Side-chain swaps in an antibody Fv designed against ribonuclease P protein

Target, the ribonuclease P protein component from Alphaproteobacteria: MTHLERLRIRPDFLAAAKGEKKPMPGLVLQARVNSDHNHIRYGLTTSKKVGNAVARNRVRRRLRVAAEQILPHSGRRGFDYVLIGRQATLARTFRDLLKDLESAIKRIHVTPQGTQNAPQGNVSSNSDLNKRS

Starting Fv, numbered sequentially along each chain, with its residues marked VH or VL below: VH: DVQLQESGPSLVKPSQTLSLTCSVTGDSITSKSWSWIRKFPGNRLEYMGYVYYTGKLYYNPSLKSRISITRDTSKNQYYLDLNSVTTEDTATYYCANRGLDYWGQGTLVTVSA VL: DIVLTQSPATLSVTPGNSVSLSCRASQSVENLLHWYQQKSHESPRLLIKAATIRASGIPSRFSGSGSGTDFTLSINSVETEDFGMYFCQQNLKDISTFGGGTKLEIK

The two are predicted to dock like this:
Amino acid sequence: MTHLERLRIRPDFLAAAKGEKKPMPGLVLQARVNSDHNHIRYGLTTSKKVGNAVARNRVRRRLRVAAEQILPHSGRRGFDYVLIGRQATLARTFRDLLKDLESAIKRIHVTPQGTQNAPQGNVSSNSDLNKRS
Amino acid sequence: DVQLQESGPSLVKPSQTLSLTCSVTGDSITSKSWSWIRKFPGNRLEYMGYVYYTGKLYYNPSLKSRISITRDTSKNQYYLDLNSVTTEDTATYYCANRGLDYWGQGTLVTVSA
Amino acid sequence: DIVLTQSPATLSVTPGNSVSLSCRASQSVENLLHWYQQKSHESPRLLIKAATIRASGIPSRFSGSGSGTDFTLSINSVETEDFGMYFCQQNLKDISTFGGGTKLEIK
């Protein structure tokens, strides 16, 4: 049975931050395998650069709705995902936010260079995966 | 770093309750899910059950009426109680997190009259 | 219960050679298949999680492949410290099951 569960505790957010990262125009996605569960879990965070509490709450709501629509179909069981809201998240159309999330999940789970059809280990970082906000 | 240590008796008489303690250091007991596993003579591993980090309990159906897993967050410990043991419960008992990345050293428990 | 069948039961190898260990599930476990090593008088050690992901600190000579029902643990250039028991484990269900193990021994 696959359920979406929310990350609730700080250690899980810290562990996801050490995992794979894929920045997109409307969000940053972090992901890591977590053997402590067998379903899809996600967490939401926002940068303080987003603005005041009203802006951060709006970003969080948009990301939550996007996660609830995309992750049940595109996420992998046994993974923790963290969606990080940015200032650009406010301006992104909801349709584009959904496309961003789908693309980020696909990129996180893509096979390493040189492998055509079998996933191997962690997704390799491309040169554009570096520091985040 | 997370470390786990089993403690408890090495000998238990048939029909008694086997009680083990797992002491966890390096992490809060509420940050992970925690399990008990046993290895029988002959290298067969059995997953006994776990407590999810929320406190929800999951038990192997083969042990359902006999097993109890509890935790004490103030002591950072969790526990196994296995009731009404027989000689077939002789095994090495391990505590581990649910993901089985961290294991205790194991403790042999012999059930004998 | 999901049955995991490991083969061979025993695998004899000369150090420096490469080996593959098999784990077959009675029904699909998706990617939720994990590999462990257990040496004499030690606790199990996680090698591979989620079929293909090496655990922290595990040497690169270990790799995992497969999904669904057929899984392989590969060891390139076996070293003397690699001898021991190897187990697969599925956690698709809340209560996991383990394979019967493969003993890797010196030839």
């Amino acid at each position: 049975m696959t359920h979406l569960e929310r990350l609730r505790i700080r250690p899980d957010f810290l562990a996801a931050a050490k995992g794979e990262k894929k920045p997109m125009p409307g969000l940053v996605l972090q992901a890591r395998v977590n053997s402590d569960h067998n379903h899809i879990r996600y967490g939401l965070t926002t940068s303080k650069k987003v603005g005041n509490a009203v802006a951060r709450n709006r970003v969080r709501r948009r990301l939550r709705v996007a996660a609830e629509q995309i992750l049940p179909h595109s996420g992998r069981r046994g993974f923790d995902y963290v969606l990080i809201g940015r200032q650009a998240t406010l301006a992104r159309t909801f349709r584009d936010l959904l496309k961003d999330l789908e693309s980020a999940i696909k990129r996180i789970h893509v096979t390493p260079q040189g492998t055509q059809n079998a996933p191997q280990g962690n997704v390799s970082s491309n040169s554009d995966l570096n520091k985040r906000s | 770093d997370v470390q786990l240590q089993e403690s408890g008796p090495s000998l238990v008489k048939p029909s008694q309750t086997l009680s083990l303690t797992c002491s966890v250091t390096g992490d809060s007991i509420t940050s992970k899910s925690w399990s008990w596993i046993r290895k029988f003579p002959g290298n067969r591993l059995e997953y006994m059950g776990y407590v999810y980090y929320t406190g929800k309990l999951y038990y192997n159906p083969s042990l359902k009426s006999r097993i109890s897993i509890t935790r004490d967050t103030s002591k950072n410990q969790y526990y196994l109680d296995l009731n009404s043991v027989t000689t077939e419960d002789t095994a090495t008992y391990y505590c581990a997190n649910r993901g089985l990345d961290y294991w205790g050293q194991g403790t042999l428990v012999t059930v004998s009259a | 219960d999901i049955v995991l069948t490991q083969s061979p039961a025993t695998l004899s190898v000369t150090p420096g050679n490469s080996v593959s260990l098999s784990c077959r599930a009675s029904q699909s476990v998706e990617n939720l298949l994990h590999w462990y090593q257990q040496k004499s008088h030690e606790s199990p050690r996680l090698l591979i999680k989620a079929a293909t992901i090496r655990a922290s600190g595990i040497p690169s000579r270990f790799s995992g492949s497969g999904s669904g029902t057929d899984f392989t643990l590969s060891i390139n250039s076996v070293e003397t410290e690699d001898f021991g028991m190897y187990f697969c484990q599925q956690n698709l269900k809340d209560i996991s099951t383990f394979g019967g193990g493969t003993k890797l021994e010196i030839k």

All structures and effects on binding were computed, not measured.

Round 1. The Fv bearing VH Lys32→Ser was predicted to bind less well than the starting design. This CDR-H1 residue only grazed target Asp36 before and after the swap, although the pose shifted. Lysine may have offered a favorable charge near the aspartate, but the contacts did not establish this.

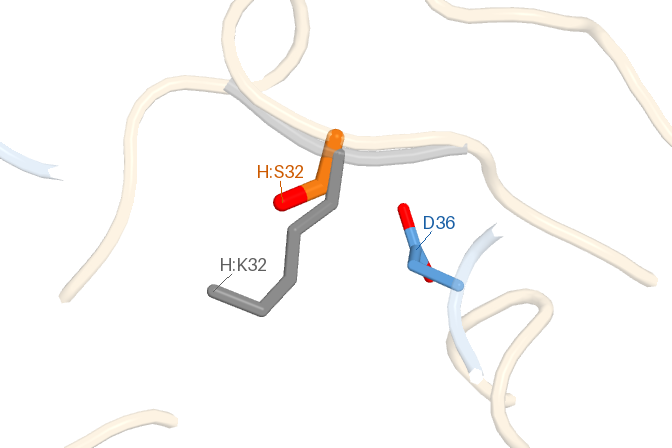
VH Lys32→Ser near target Asp36, with the old binder laid onto the new pose (old side chain gray, new orange, target blue). Throughout, dashed lines are the polar contacts of just the one model drawn; the text counts only contacts that most of the models share.

Round 2. For VL Asn31→Tyr/Asp94→His, the computed effect on binding was positive, and both swaps entered the working design. In CDR-L1, Asn31 had brushed target Arg77 and Phe79, whereas Tyr31 packed against Arg76, an arrangement suited to an aromatic ring and an arginine. CDR-L3 position 94 stayed at the fringe of target Asn38. The pose moved, and VL Asn91 lost its backbone hydrogen bond to Asn38. Neither swap could be credited alone.

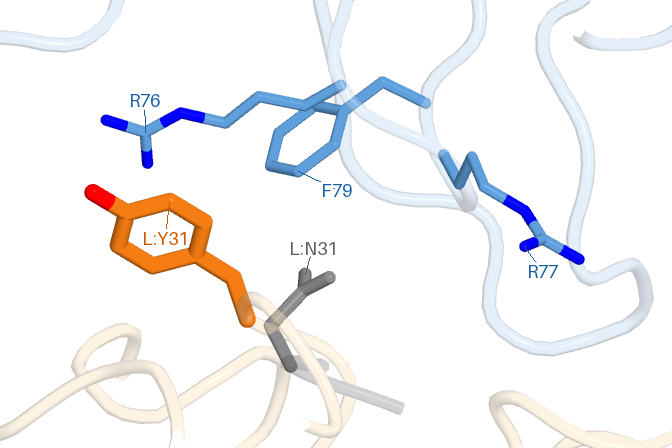
VL Asn31→Tyr with target Arg76, Arg77 and Phe79.

Round 3. The VH Lys32→Pro/VL Leu92→Pro change greatly hurt predicted binding and was dropped. No reliable pose emerged. VL Leu92, in CDR-L3, had packed against target Arg77 and made backbone hydrogen bonds to Asn38 and Arg77. Proline restricts the backbone and lacks an amide hydrogen, so either swap could have distorted its loop.

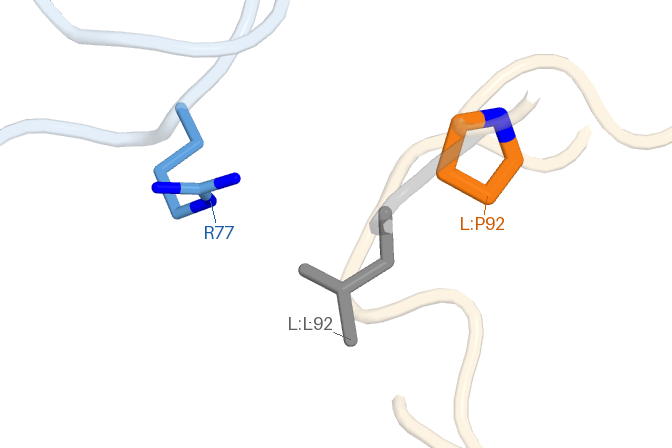
VL Leu92→Pro with target Arg77.

Round 4. The Fv bearing VH Tyr52→Glu/VH Arg98→Gly/VL Leu32→Ala was predicted to bind far less well than the working design, and it could not be placed with confidence. VH Tyr52 (CDR-H2) had hydrogen-bonded to target Glu5 and His39, VH Arg98 (CDR-H3) had lain along Asp36, His37 and Asn38, and VL Leu32 (CDR-L1) had rested on Arg77. Removing so much packing while bringing a negative charge toward Glu5 was a plausible cause.

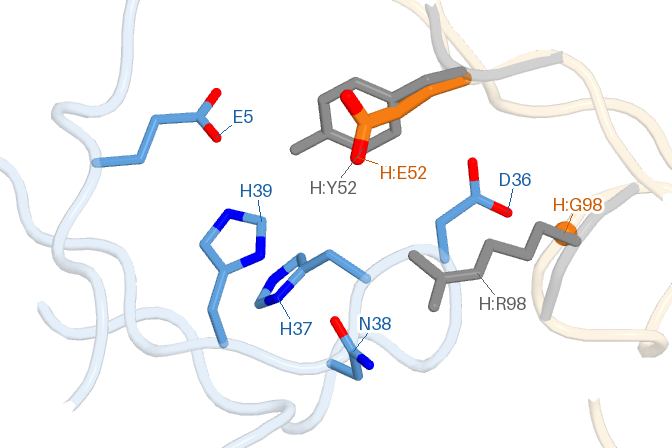
VH Arg98→Gly/Tyr52→Glu laid onto the earlier pose, with target Glu5 and Asp36 through His39.

Round 5. VL Ile53→Tyr had a positive computed effect on binding and was carried forward. In a shifted pose, this CDR-L2 residue kept its packing on the target strand residues Val33 and Phe79, reached Pro112, and hydrogen-bonded to His109 in a helix. The longer aromatic side chain apparently covered more of this hydrophobic patch while offering a hydroxyl at its edge.

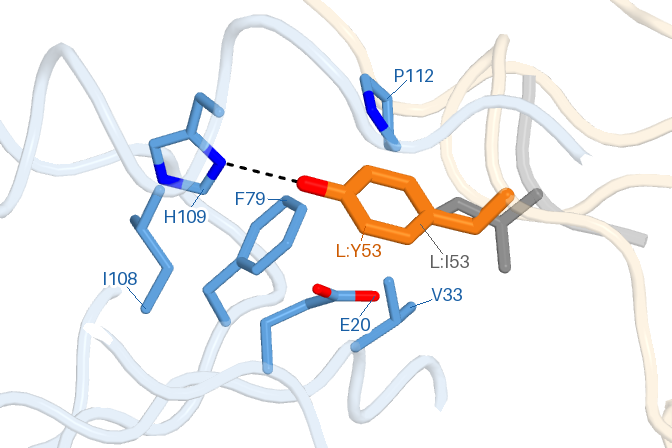
VL Ile53→Tyr with target Val33, Phe79, His109 and Pro112.

Round 6. The VH Tyr52→Thr change was roughly neutral for predicted binding and was not adopted. By this stage Tyr52 only skimmed target Glu5 and His39. The shorter threonine made no persistent contact, and the pose shifted. With the ring so loosely engaged, there was probably little to lose.

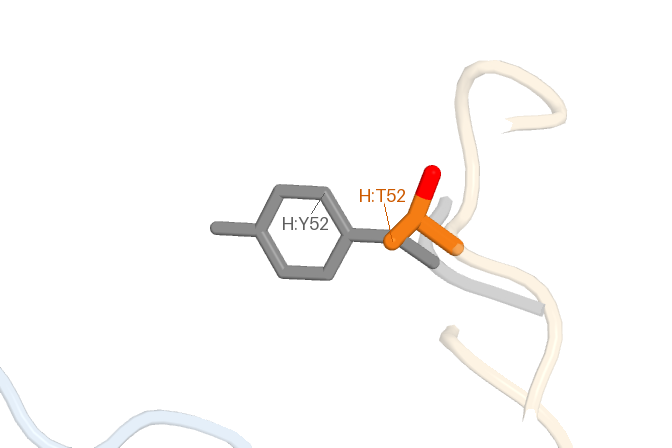
VH Tyr52→Thr, with the old binder laid onto the new pose and no target residue near enough to draw.

Round 7. The Fv bearing VL Tyr31→Ala was predicted to bind more weakly than the working design. Alanine could not reach target Arg76, the pose moved, and VL Ala50 lost its packing on Phe79. This single swap suggested that the bulk of Tyr31 both supplied a contact and helped seat neighboring CDR-L2.

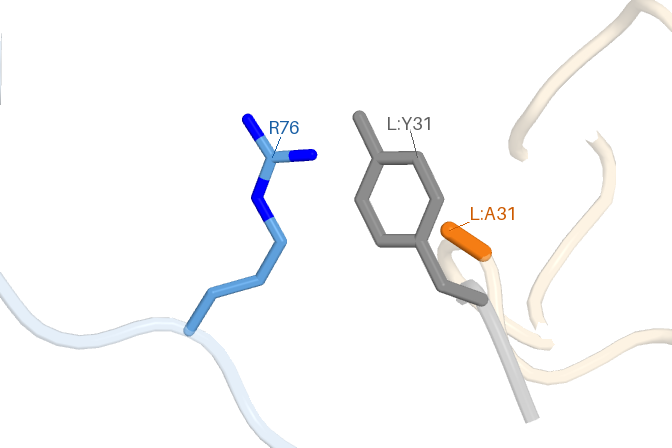
VL Tyr31→Ala with target Arg76.

Round 8. For VL Tyr31→Ile/Tyr53→Leu/His94→Asp, computed binding was about flat, and the working design stood. Ile31 packed on target Phe79 instead of Arg76, Leu53 kept only a light touch on Val33, and Asp94 hydrogen-bonded to Asn38. In the altered pose, VH Thr30 gained a hydrogen bond to target Arg8, and VH Ser33 gained bonding to Asp36 as VH Asn97 and Gly99 lost theirs. The salt bridge from VL Glu30 to Arg77 also broke. Gains and losses seemed to cancel.

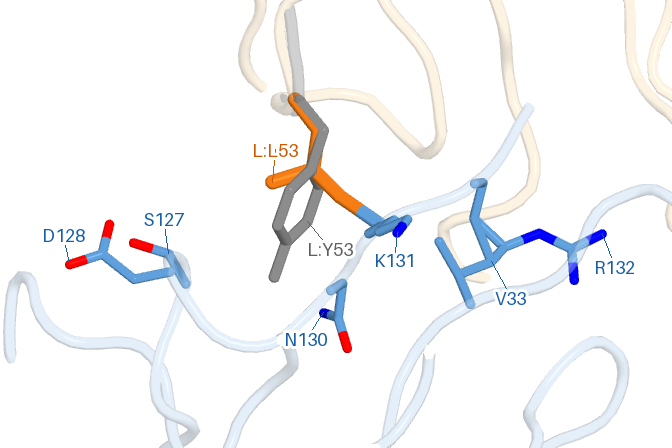
VL Tyr53→Leu with target Val33 and residues between Ser127 and Arg132, the old binder laid onto the new pose.

Round 9. The VL His34→Tyr/Lys49→Trp change sharply reduced predicted binding and was discarded. Tyr34 (CDR-L1) pressed on target Ser35, which histidine had only grazed, and the framework residue Trp49 packed on Val33 as lysine had. The pose shifted, and VH Asn97 and Gly99 lost their hydrogen bonds to target Asp36, although VH Ser33 gained one. The larger rings may together have crowded the target loop away from CDR-H3.

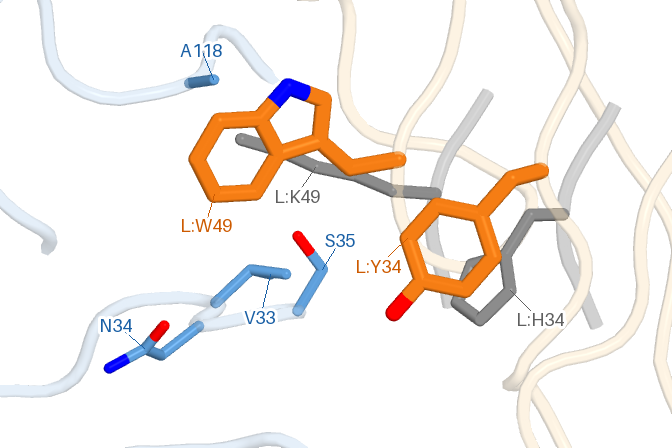
VL Lys49→Trp/His34→Tyr with target Val33, Asn34 and Ser35.

Round 10. The Fv bearing VH Ser31→Gly/VH Leu100→Ala/VL His34→Leu was predicted to bind better and became the working design. The swapped residues themselves did little at the interface. VH Gly31 (CDR-H1) newly brushed target Ile9, VH position 100 (CDR-H3) had no lasting contact in either form, and VL position 34 still grazed Ser35. However, VH Tyr52 gained packing on target Glu5 and His37. The benefit was perhaps indirect, through loop seating, and could not be assigned to one swap.

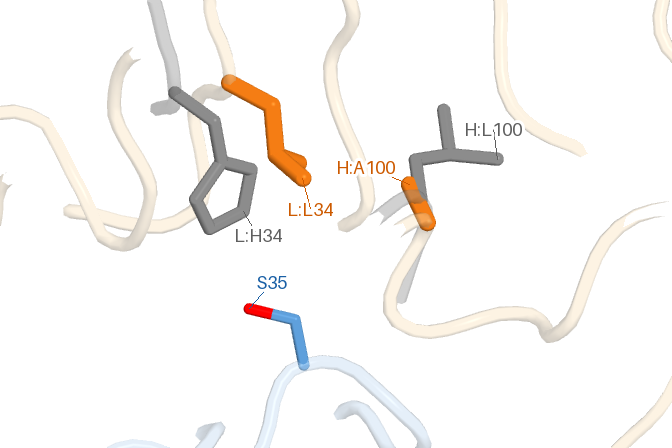
VL His34→Leu/VH Leu100→Ala with target Ser35.

Round 11. For VH Ser33→Thr/Tyr52→Ile/Tyr53→Phe, the computed effect on binding was negative. In CDR-H1, Thr33 kept a backbone hydrogen bond to target Asp36 and packed against it, but lost serine's bond to the Asp36 backbone. Both CDR-H2 tyrosines had hydrogen-bonded to and packed on target Glu5, with Tyr52 also engaging His37 and His39. Neither replacement held a contact, suggesting that this polar patch suited hydroxyl-bearing rings, although the swaps were not separated.

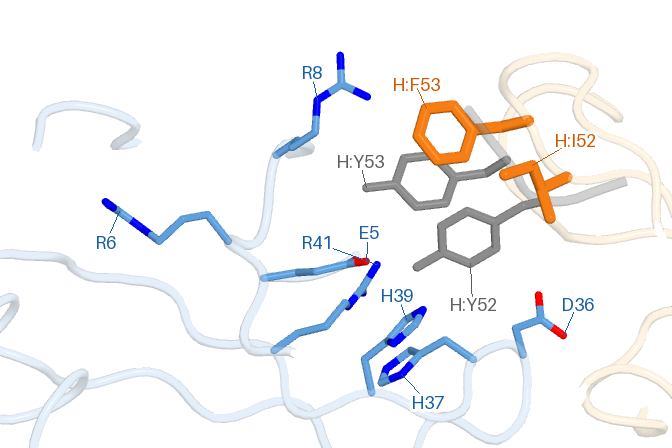
VH Tyr52→Ile/Tyr53→Phe with target Glu5, His37, His39 and nearby residues.

Round 12. The VL Tyr53→Leu change, made alone this time, hurt predicted binding. Tyrosine had covered target Val33, Phe79 and Gly114, whereas leucine met only Val33 and Asn117. Elsewhere, VH Tyr52 lost its packing on His39 and VH Asn97 its hydrogen bond to Asp36. As in round 5, the ring appeared to suit this site better than an aliphatic chain, and the other swaps in round 8 may have masked that difference.

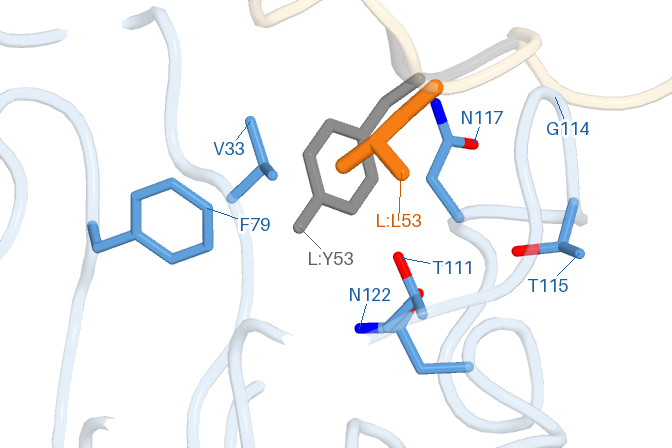
VL Tyr53→Leu with target Val33, Phe79, Gly114 and Asn117.

Round 13. The Fv bearing VH Tyr52→Ala/VL Leu32→Arg/VL Leu34→Glu was predicted to bind less well than the working design. VH Ala52 gave up all of the tyrosine's contacts. VL Arg32 traded packing on target Asn38 and Arg77 for hydrogen bonds to Asn38 and the His37 backbone, while VL Glu34 still just grazed Ser35. The shifted pose brought VH Tyr53 onto His37 and let VL Tyr53 bond to His109. These gains apparently did not offset the lost packing or the added charges.

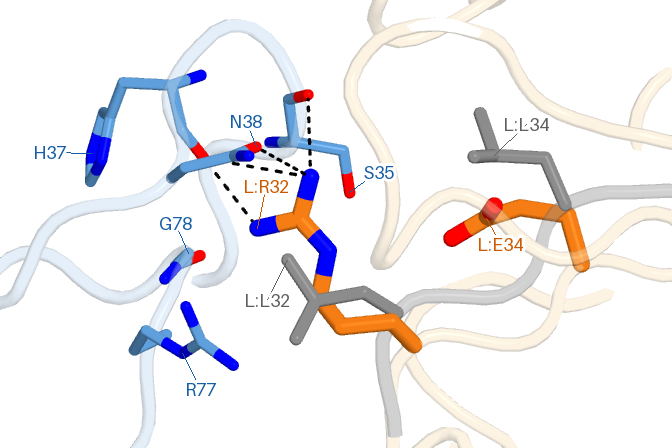
VL Leu32→Arg/Leu34→Glu with target Ser35, His37, Asn38 and Arg77.

Round 14. VL His94→Val had a negative computed effect on binding. Both residues made only marginal contact with target Asn38. The pose shifted, and VH Tyr53 even gained a hydrogen bond to target Arg41, so the contacts did not explain the decline.

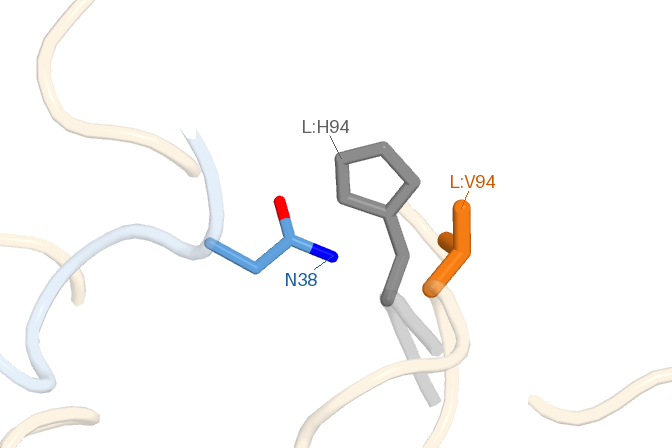
VL His94→Val with target Asn38.

Round 15. The VL Tyr31→Phe/Leu32→Asp change was strongly detrimental to predicted binding. Phe31 still packed on target Arg76, but Asp32 lost Arg77 and only skimmed Asn38. As the pose moved, VH Ser33 lost its backbone hydrogen bond to Asp36, while VH Lys32, Tyr53 and Arg98 gained contacts with Asp36, Arg41 and Ser35, respectively. Loss of leucine's nonpolar packing was the likelier cause, though it was not isolated. No salt bridge to Arg77 replaced it.

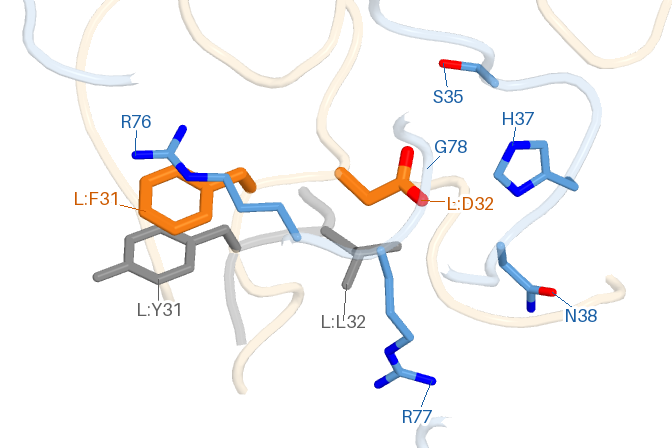
VL Leu32→Asp/Tyr31→Phe with target Asn38, Arg76 and Arg77.

Round 16. The Fv bearing VH Arg98→Asn was predicted to bind more weakly than the working design. Asparagine preserved the packing on target Asp36 and the hydrogen bond to its backbone, and added a bond through its own main chain. However, neighboring VH Asn97 lost its hydrogen bond to Asp36. That loss, or the removal of positive charge near the aspartate, may have been responsible.

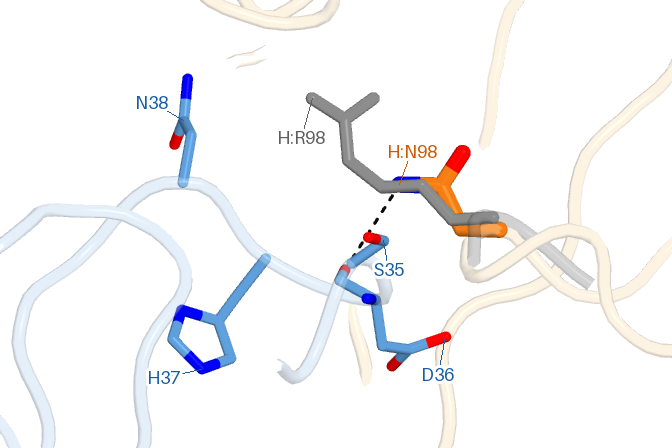
VH Arg98→Asn with target Ser35 through Asn38.

Round 17. For VH Ser33→Arg, computed binding was about flat, and the swap was not kept. Arginine retained the main-chain hydrogen bond to target Asp36 and replaced serine's bond to the Asp36 backbone with packing and a salt bridge. The pose shifted, however, and VH Tyr52 lost its hold on Glu5 and its packing on His37. The new ion pair seemed only to repay that cost.

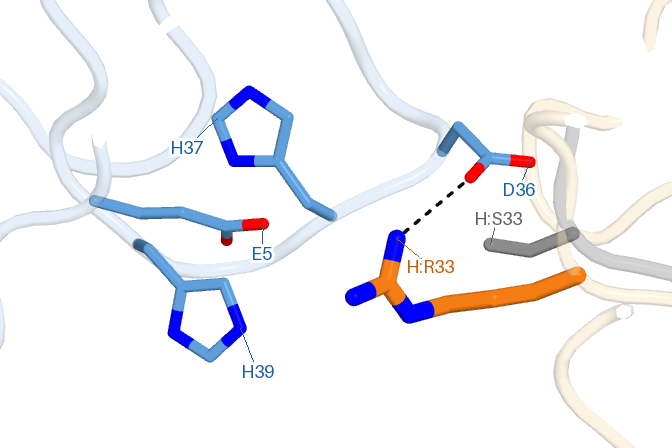
VH Ser33→Arg with target Glu5, Asp36, His37 and His39.

The best design overall came from round 10 and carried VH Ser31→Gly/Leu100→Ala and VL Asn31→Tyr/His34→Leu/Ile53→Tyr/Asp94→His. It was predicted to bind far better than the starting Fv, with a confidently modelled interface.

Final Fv: VH: DVQLQESGPSLVKPSQTLSLTCSVTGDSITGKSWSWIRKFPGNRLEYMGYVYYTGKLYYNPSLKSRISITRDTSKNQYYLDLNSVTTEDTATYYCANRGADYWGQGTLVTVSA VL: DIVLTQSPATLSVTPGNSVSLSCRASQSVEYLLLWYQQKSHESPRLLIKAATYRASGIPSRFSGSGSGTDFTLSINSVETEDFGMYFCQQNLKHISTFGGGTKLEIK

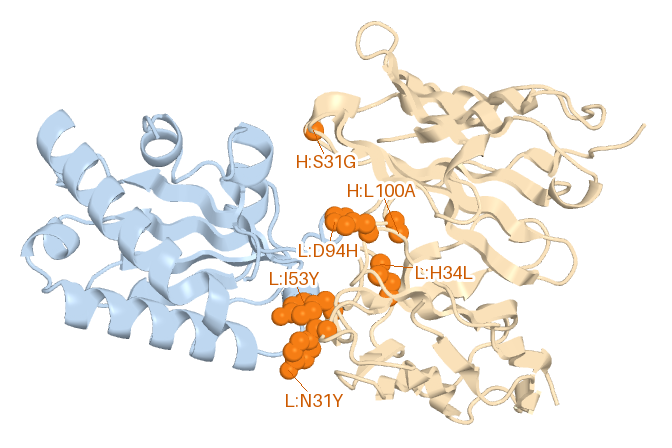
The final complex, with the target pale blue, the binder pale orange and side chains that differ from the start as orange spheres.

Taken together, the predictions favored a polar grip on the target loop from Ser35 to His39, flanked by aromatic and nonpolar packing. Target Asp36 was held by VH Ser33, Asn97, Arg98 and Gly99, with arginine preferred to asparagine at position 98. VL Asn91 and Leu92 added hydrogen bonds to Ser35 and Asn38. Target Glu5 and the nearby histidines were met by VH Tyr52 and Tyr53, although Tyr52 was dispensable when loosely engaged.

The clearest preferences were for tyrosine at VL 53, over target Val33 and Phe79, and a large side chain at VL 31, where tyrosine lay against Arg76. Target Arg77 was served by leucines at VL 32 and 92 and a salt bridge from VL Glu30. The predictions also favored keeping VH Lys32 and VL His94 despite their faint contacts. They disfavored, in combined swaps only, prolines at VH 32 and VL 92, small or charged residues at VL 32, and larger rings at VL 34 and 49. A new hydrogen bond or salt bridge brought no predicted gain when it came at the expense of established packing.